Scientist: A loop tyrosine stands out at this site on small ribosomal subunit protein bS6, from an Omnitrophica bacterium.

The target sequence is: MKKYEAMFIVKPDMGKDELKKTEDSIGETITKNKGKVEKCEQWGRRRLAYPIKRYMDGEYYLYEFEIEPGSISSITSSYKLNENILRVLVIAREG

The starting nanobody, numbered sequentially along its chain, is: QVQLVESGGGLVQAGGSLRLSCAASGNLRYVLGVGWYRQTPGSQRELVATILSDGNSFAGNTNYVDSVKGRFTISGDNAKNTVYLQMSSLKPEDTAVYYCNLAKLDLRGPPPLQYWGQGTQVTVSS

Folding the sequences together gives this model.
């Protein structure tokens, strides 16, 4: 088990129900791979530094979690299949 | 804490090629991507090409403004922390100062941090 941070940028303008499903999917993907979410922090809507799929804005979420390093490729592949997740950056935490 | 140094500019005849380099140093954790911009006197900087980071490398998605598609290619060399802009089939209208921009996530606050180089001149003569 190692500690990770991930920044998720999701589509702006989703309805509350669709946004909740997206948030639940992020956490469930981690727990299905035997990870543990330690923190989720919503940063709100922000301009993107560069456009992604024609979106100029995105909703930013910071997750802190623990997972086996071998599972990172699995969760990353799962997130790429989710249309509502524009980008994910996963970074190993250091002390 | 990030420094960017552009190089590779110069004078070239129309139809020629140049390769610009953007060497990055300093704290490169959480890089979101690199963009090349260009600017002529009296105008605002124009985004020309971008390469996104996949968290560890400059191997993510690329994007280009229409006027350079098929002629310019952005790429990265992660061993050297360097992003390149390969410019081919250069036209006089490509004459500008070219700037490298690096965006990174700021875990202390929501807006991304952006860093700029000092620019490198590209002049394309007839």
């Amino acid at each position: 088990m190692k500690k990770y941070e991930a920044m998720f940028i999701v589509k702006p303008d989703m309805g509350k129900d669709e946004l909740k499903k997206t948030e639940d999917s992020i956490g469930e993907t981690i727990t299905k791979n035997k990870g543990k979410v330690e923190k989720c922090e919503q940063w709100g809507r922000r301009r993107l530094a560069y456009p992604i799929k024609r979106y100029m804005d995105g909703e930013y979420y910071l997750y802190e979690f623990e997972i086996e390093p071998g599972s990172i490729s699995s969760i990353t592949s799962s997130y790429k299949l989710n249309e509502n997740i524009l980008r994910v950056l996963v970074i190993a935490r250091e002390g | 804490q990030v420094q960017l140094v552009e190089s590779g500019g110069g004078l070239v005849q129309a139809g020629g090629s140049l390769r610009l380099s953007c060497a990055a140093s300093g704290n490169l954790r959480y890089v979101l991507g690199v963009g090349w911009y260009r600017q002529t006197p009296g105008s605002q900087r124009e985004l020309v090409a971008t390469i996104l980071s996949d968290g560890n490398s400059f191997a993510g998605n690329t994007n280009y403004v229409d006027s350079v598609k098929g002629r310019f290619t952005i790429s990265g060399d992660n061993a050297k922390n360097t992003v390149y802009l390969q410019m081919s089939s250069l036209k006089p209208e490509d004459t500008a100062v070219y700037y490298c921009n690096l965006a990174k996530l700021d875990l202390r606050g929501p807006p991304p941090l952006q860093y700029w180089g000092q620019g490198t001149q590209v002049t394309v003569s007839s």

How do they meet?

Colleague: That tyrosine, target Tyr50, touches all three binding loops. CDR1 also reaches target Arg87, Leu89 and Ile91, while CDR3 covers target Met7, Trp43 and Arg46. All structures and outcomes here are computed, not measured.

Scientist: Suppose the binder takes leucine 52 to phenylalanine, proline 111 to serine and proline 112 to isoleucine. What happens?

Colleague: Binding would likely improve greatly, making this the baseline. In CDR2, Phe52 keeps target Tyr50 and adds target Ile52 and Arg87. In CDR3, Ile112 settles against target Arg46 and Tyr60, while Ser111 only grazes the surface. Fuller packing may explain the gain, though no change is isolated.

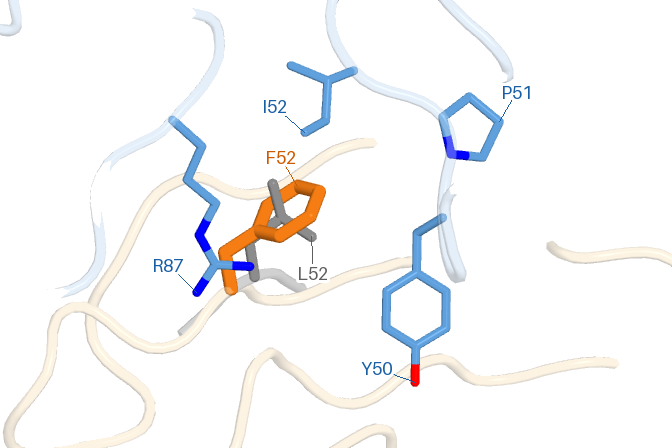
Leucine 52 to phenylalanine, old side chain gray and new orange, with target Tyr50, Ile52 and Arg87 blue. Here and below, any dashes link polar atoms that lie close in one sampled model; only those that persist from model to model count as bonds in the text.

Scientist: Characterise aspartate 54 to leucine, leucine 105 to tryptophan and aspartate 106 to tryptophan.

Colleague: Greatly impaired predicted binding. Binder Trp105 reaches target Leu62, but binder Leu107 loses that residue and target Trp43, suggesting crowding. The other changed positions remain peripheral.

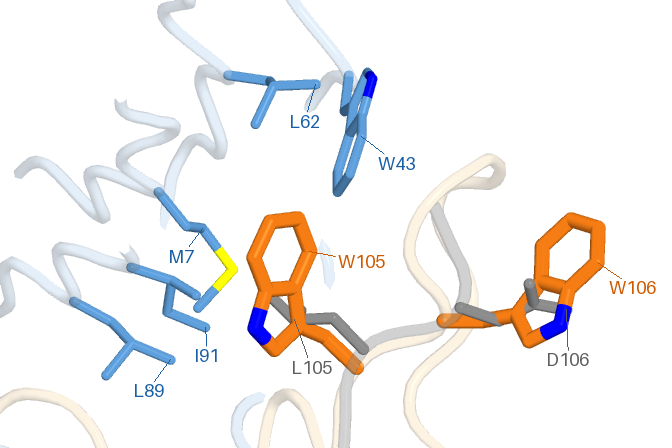
Leucine 105 and aspartate 106 to tryptophan, with target Met7, Trp43 and Leu62.

Scientist: How do valine 31 to asparagine and leucine 32 to aspartate change affinity?

Colleague: They probably lower it sharply. Binder Leu32 lies against target Arg87 in the baseline, but this candidate cannot be placed reliably, so contacts offer no explanation.

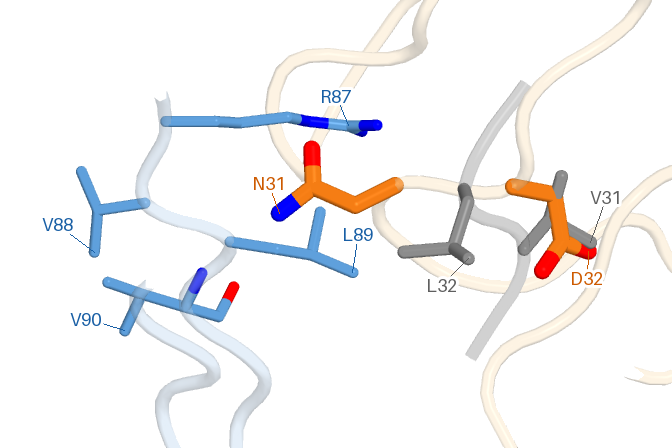
Valine 31 to asparagine and leucine 32 to aspartate, overlaid on the earlier pose, with target Arg87 and Leu89.

Scientist: Suppose we introduce proline 110 to lysine.

Colleague: Binding would likely improve, and this becomes the baseline. In CDR3, Lys110 keeps target Trp43, adding a salt bridge to target Glu41 and a backbone hydrogen bond to target Arg46. A long, positive side chain seems to suit these aromatic and acidic neighbours.

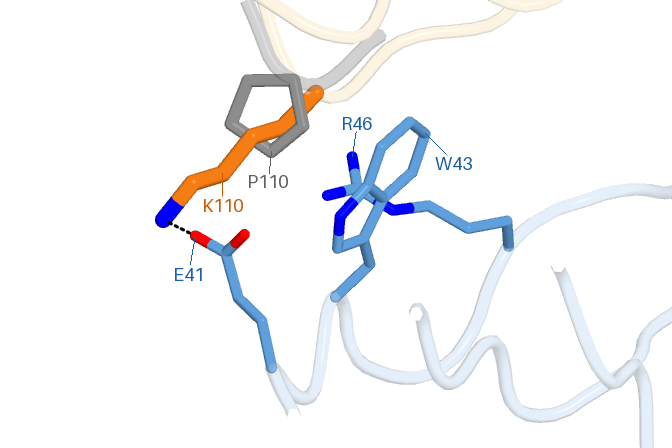
Proline 110 to lysine, with target Glu41, Trp43 and Arg46.

Scientist: Characterise leucine 32 to isoleucine.

Colleague: Essentially unchanged predicted binding, so leucine stays. Isoleucine stops packing against target Arg87 but keeps the backbone hydrogen bond to it, which may suffice.

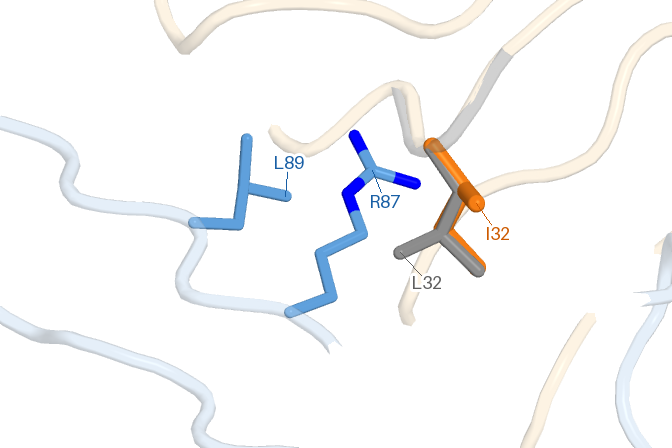
Leucine 32 to isoleucine, with target Arg87 and Leu89.

Scientist: How does lysine 110 to leucine change affinity?

Colleague: It probably lowers it. Leucine retains target Trp43 and Arg46 but loses target Glu41, suggesting that the charge contributes.

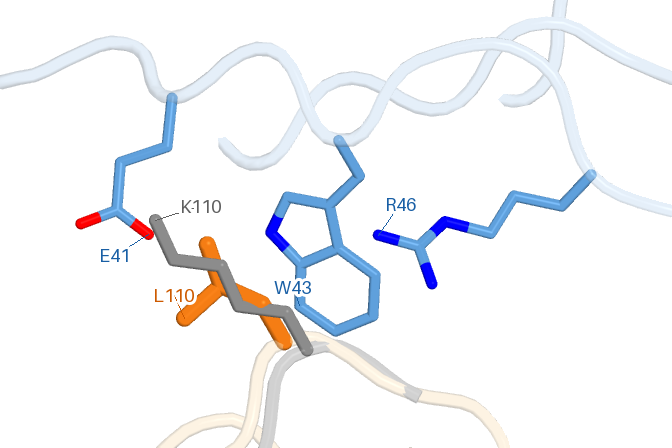
Lysine 110 to leucine, with target Glu41, Trp43 and Arg46.

Scientist: Suppose we combine tyrosine 30 to phenylalanine, glycine 35 to tryptophan and leucine 107 to valine.

Colleague: Binding would probably weaken greatly. Binder Phe30 lacks the hydroxyl to bond with target Glu5, and the shorter Val107 loses target Leu62. Binder Trp35 trades a backbone hydrogen bond to target Tyr50 for packing. Any of these could contribute.

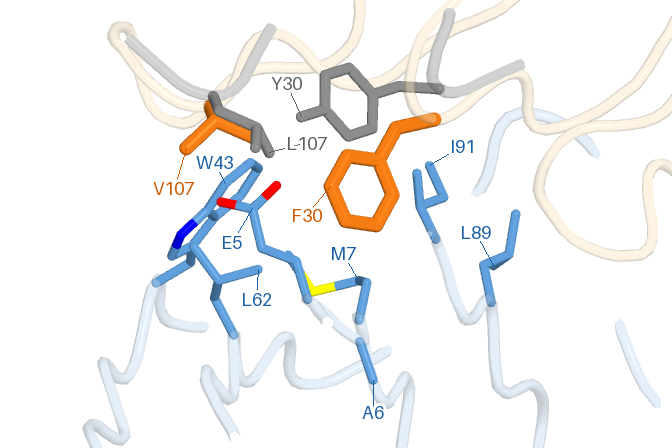
Tyrosine 30 to phenylalanine and leucine 107 to valine, with target Glu5, Trp43 and Leu62.

Scientist: Characterise threonine 50 to isoleucine, phenylalanine 52 to aspartate and serine 111 to tryptophan.

Colleague: Impaired predicted binding. Binder Asp52 forms a salt bridge with target Arg87 but loses target Ile52, and binder Gly33 and Gly35 lose their bonds to target Tyr50. The other changed residues keep similar contacts. The new charge pair apparently cannot compensate.

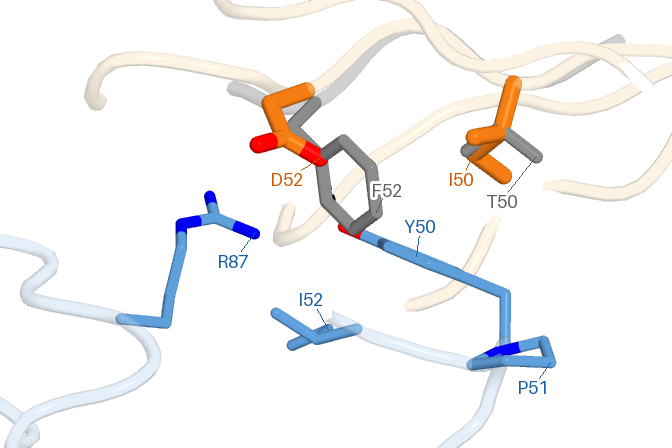
Phenylalanine 52 to aspartate and threonine 50 to isoleucine, with target Tyr50, Ile52 and Arg87.

Scientist: How do leucine 107 to methionine and lysine 110 to arginine change affinity?

Colleague: They probably leave it unchanged, so the baseline stays. Methionine still covers target Trp43 and Leu62, and arginine still pairs with target Glu41, preserving the chemistry.

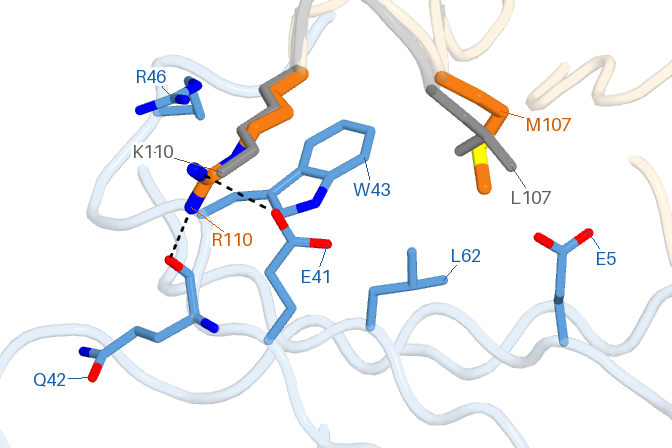
Leucine 107 to methionine and lysine 110 to arginine, with target Glu41, Trp43 and Leu62.

Scientist: Suppose we introduce leucine 32 to aspartate, glycine 33 to phenylalanine and asparagine 101 to tryptophan.

Colleague: Binding would probably weaken greatly. Binder Asp32 pairs with target Arg87, but binder positions 33, 35, 101 and 103 lose hydrogen bonds to target Tyr50. The added bulk may distort the cradle around that tyrosine.

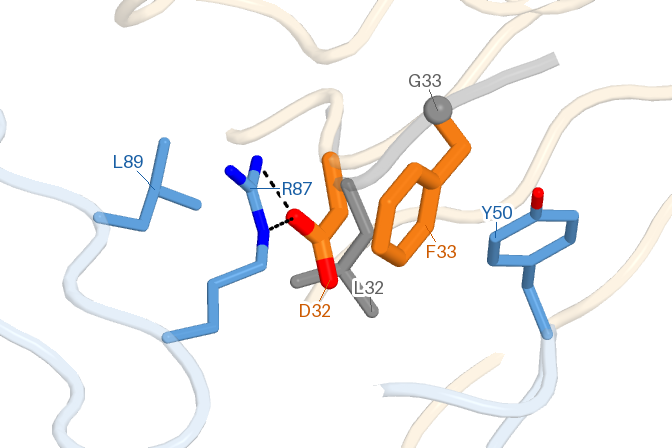
Leucine 32 to aspartate and glycine 33 to phenylalanine, with target Tyr50, Arg87 and Leu89.

Scientist: Characterise threonine 50 to valine, asparagine 101 to glutamate and leucine 105 to glutamine.

Colleague: Severely impaired predicted binding. Binder Val50 still touches target Tyr50, but binder positions 101 and 35 lose their backbone bonds to it. Binder Gln105 also puts a polar group against target Met7 and Trp43, plausibly a poor match.

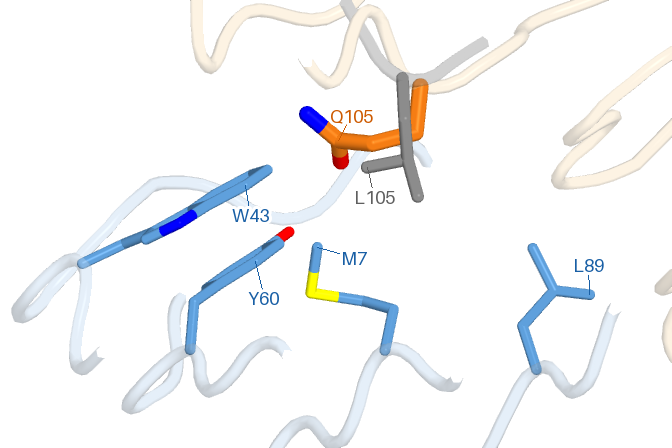
Leucine 105 to glutamine, with target Met7 and Trp43.

Scientist: How does glycine 35 to proline change affinity?

Colleague: It probably lowers it sharply. This CDR1 position now rests against target Tyr50 without its backbone hydrogen bond. Proline's rigid ring and missing amide hydrogen are plausible causes.

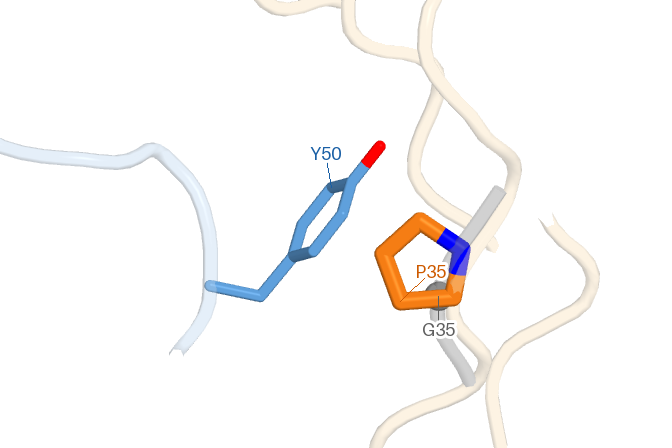
Glycine 35 to proline, with target Tyr50.

Scientist: Suppose we introduce serine 53 to aspartate.

Colleague: Binding would probably weaken. This CDR2 position keeps its backbone bond to target Arg87. Binder Leu32 loses packing there, while binder Asp54 gains a salt bridge to target Lys80, so the contacts give no clear reason.

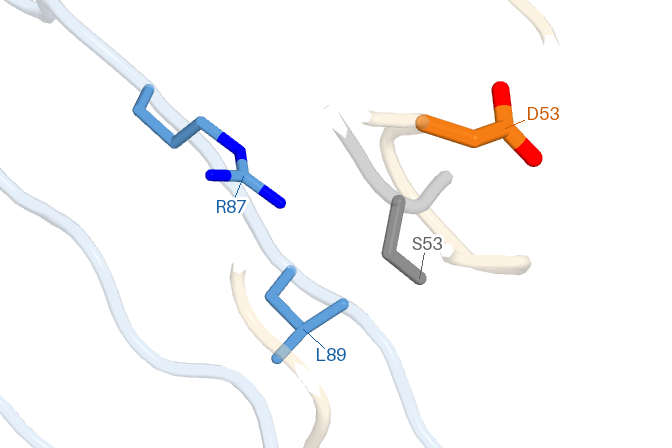
Serine 53 to aspartate, with target Arg87 and Leu89.

Scientist: Characterise leucine 32 to tryptophan with serine 57 to asparagine.

Colleague: Improved predicted binding, and both enter the baseline. Binder Trp32 keeps target Arg87 and spreads across target Met7, Ile9, Tyr50 and Leu89. Position 57 makes no lasting contact either way, so the broad ring on this hydrophobic patch is the likelier cause, though it is not isolated.

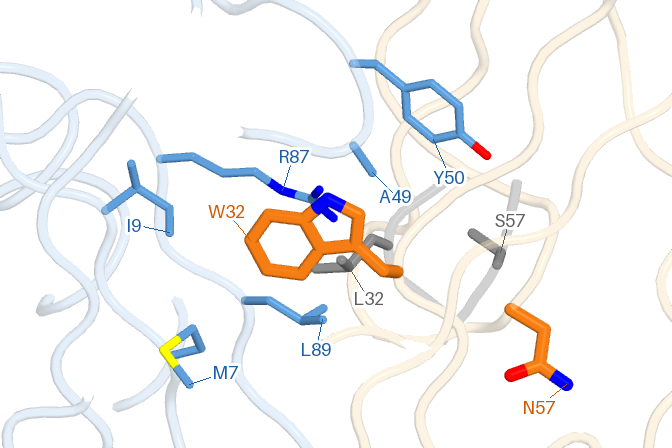
Leucine 32 to tryptophan and serine 57 to asparagine, with target Met7, Ile9, Tyr50, Arg87 and Leu89.

Scientist: How does isoleucine 112 to valine change affinity?

Colleague: It probably leaves it unchanged, and isoleucine stays. Both touch target Tyr60, so the extra carbon seems dispensable.

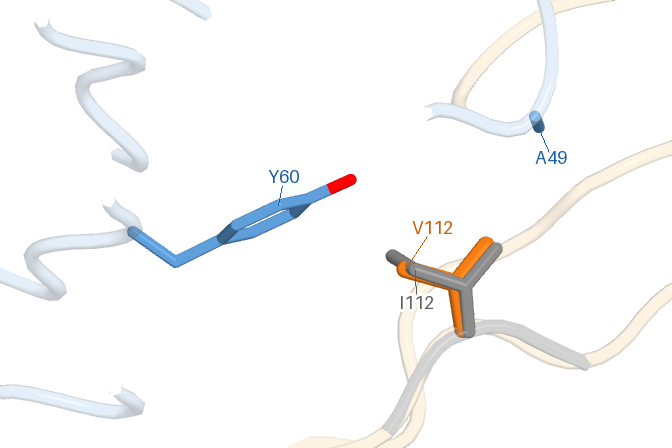
Isoleucine 112 to valine, with target Ala49 and Tyr60.

Scientist: Suppose we combine tryptophan 32 to leucine, phenylalanine 52 to glycine and lysine 110 to arginine.

Colleague: Binding would probably weaken greatly. Removing both rings strips their packing around target Tyr50 and Arg87. Binder Arg110 makes the salt bridge to target Glu41, which Lys110 lacks in this baseline, but that appears insufficient.

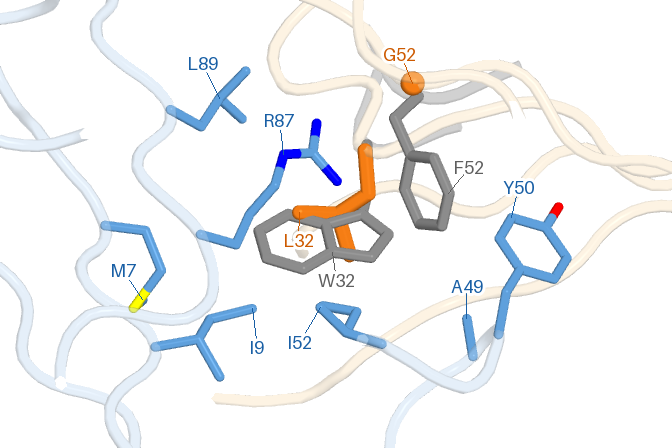
Tryptophan 32 to leucine and phenylalanine 52 to glycine, with target Met7, Tyr50, Ile52 and Arg87.

Scientist: Characterise leucine 107 to tryptophan with lysine 110 to valine.

Colleague: Greatly impaired predicted binding. Binder Trp107 leaves target Trp43 and Leu62 and bonds to target Glu5, which binder Tyr30 loses. Binder Val110 keeps target Trp43 and Arg46 but carries no charge. Either change could be responsible.

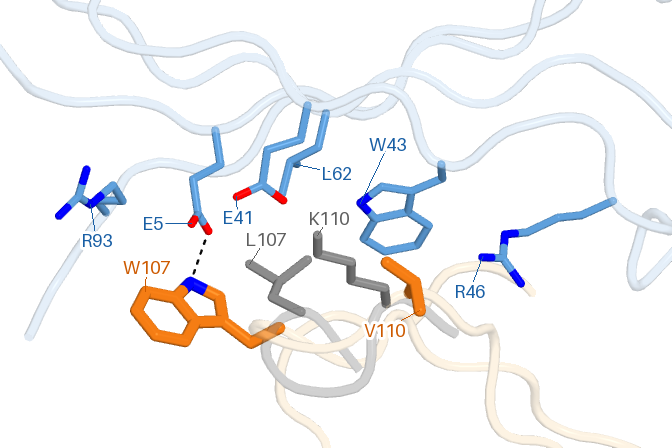
Leucine 107 to tryptophan and lysine 110 to valine, with target Glu5, Trp43, Arg46 and Leu62.

Scientist: How does serine 111 to asparagine change affinity?

Colleague: It probably leaves it unchanged, so serine stays. Both merely brush target Trp43 and Arg46, which may explain the tolerance.

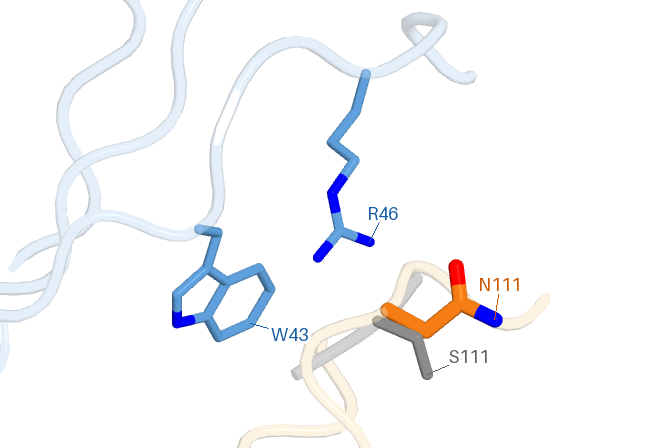
Serine 111 to asparagine, with target Trp43 and Arg46.

Scientist: Which candidate comes out best overall?

Colleague: The one carrying Trp32, Phe52, Asn57, Lys110, Ser111 and Ile112. It is predicted to bind far better than the start, with a confidently modelled interface.

Its sequence is: QVQLVESGGGLVQAGGSLRLSCAASGNLRYVWGVGWYRQTPGSQRELVATIFSDGNNFAGNTNYVDSVKGRFTISGDNAKNTVYLQMSSLKPEDTAVYYCNLAKLDLRGKSILQYWGQGTQVTVSS

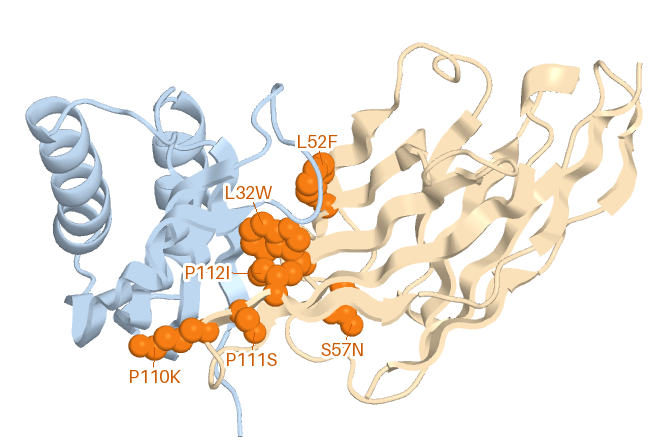
The final complex, target pale blue and binder pale orange, with side chains that differ from the start as orange spheres.

Scientist: What does this target want from a binder?

Colleague: The predictions favor a cradle around target Tyr50, with hydrogen bonds from binder Gly33, Gly35, Asn101 and Ala103, and aromatic rings at binder positions 32 and 52 that also reach target Arg87. Along the target's strands, they favor binder Tyr30 beside target Glu5, medium-sized hydrophobic side chains at binder positions 105, 107 and 112, and a long, positive one at 110 near target Glu41 and Trp43.

They disfavor proline at binder position 35, aspartate at 53 and leucine at 110. Less certainly, because the changes come in groups, they disfavor bulk in the cradle, tryptophan at 105 or 107, and acidic residues at 32, 52 or 101.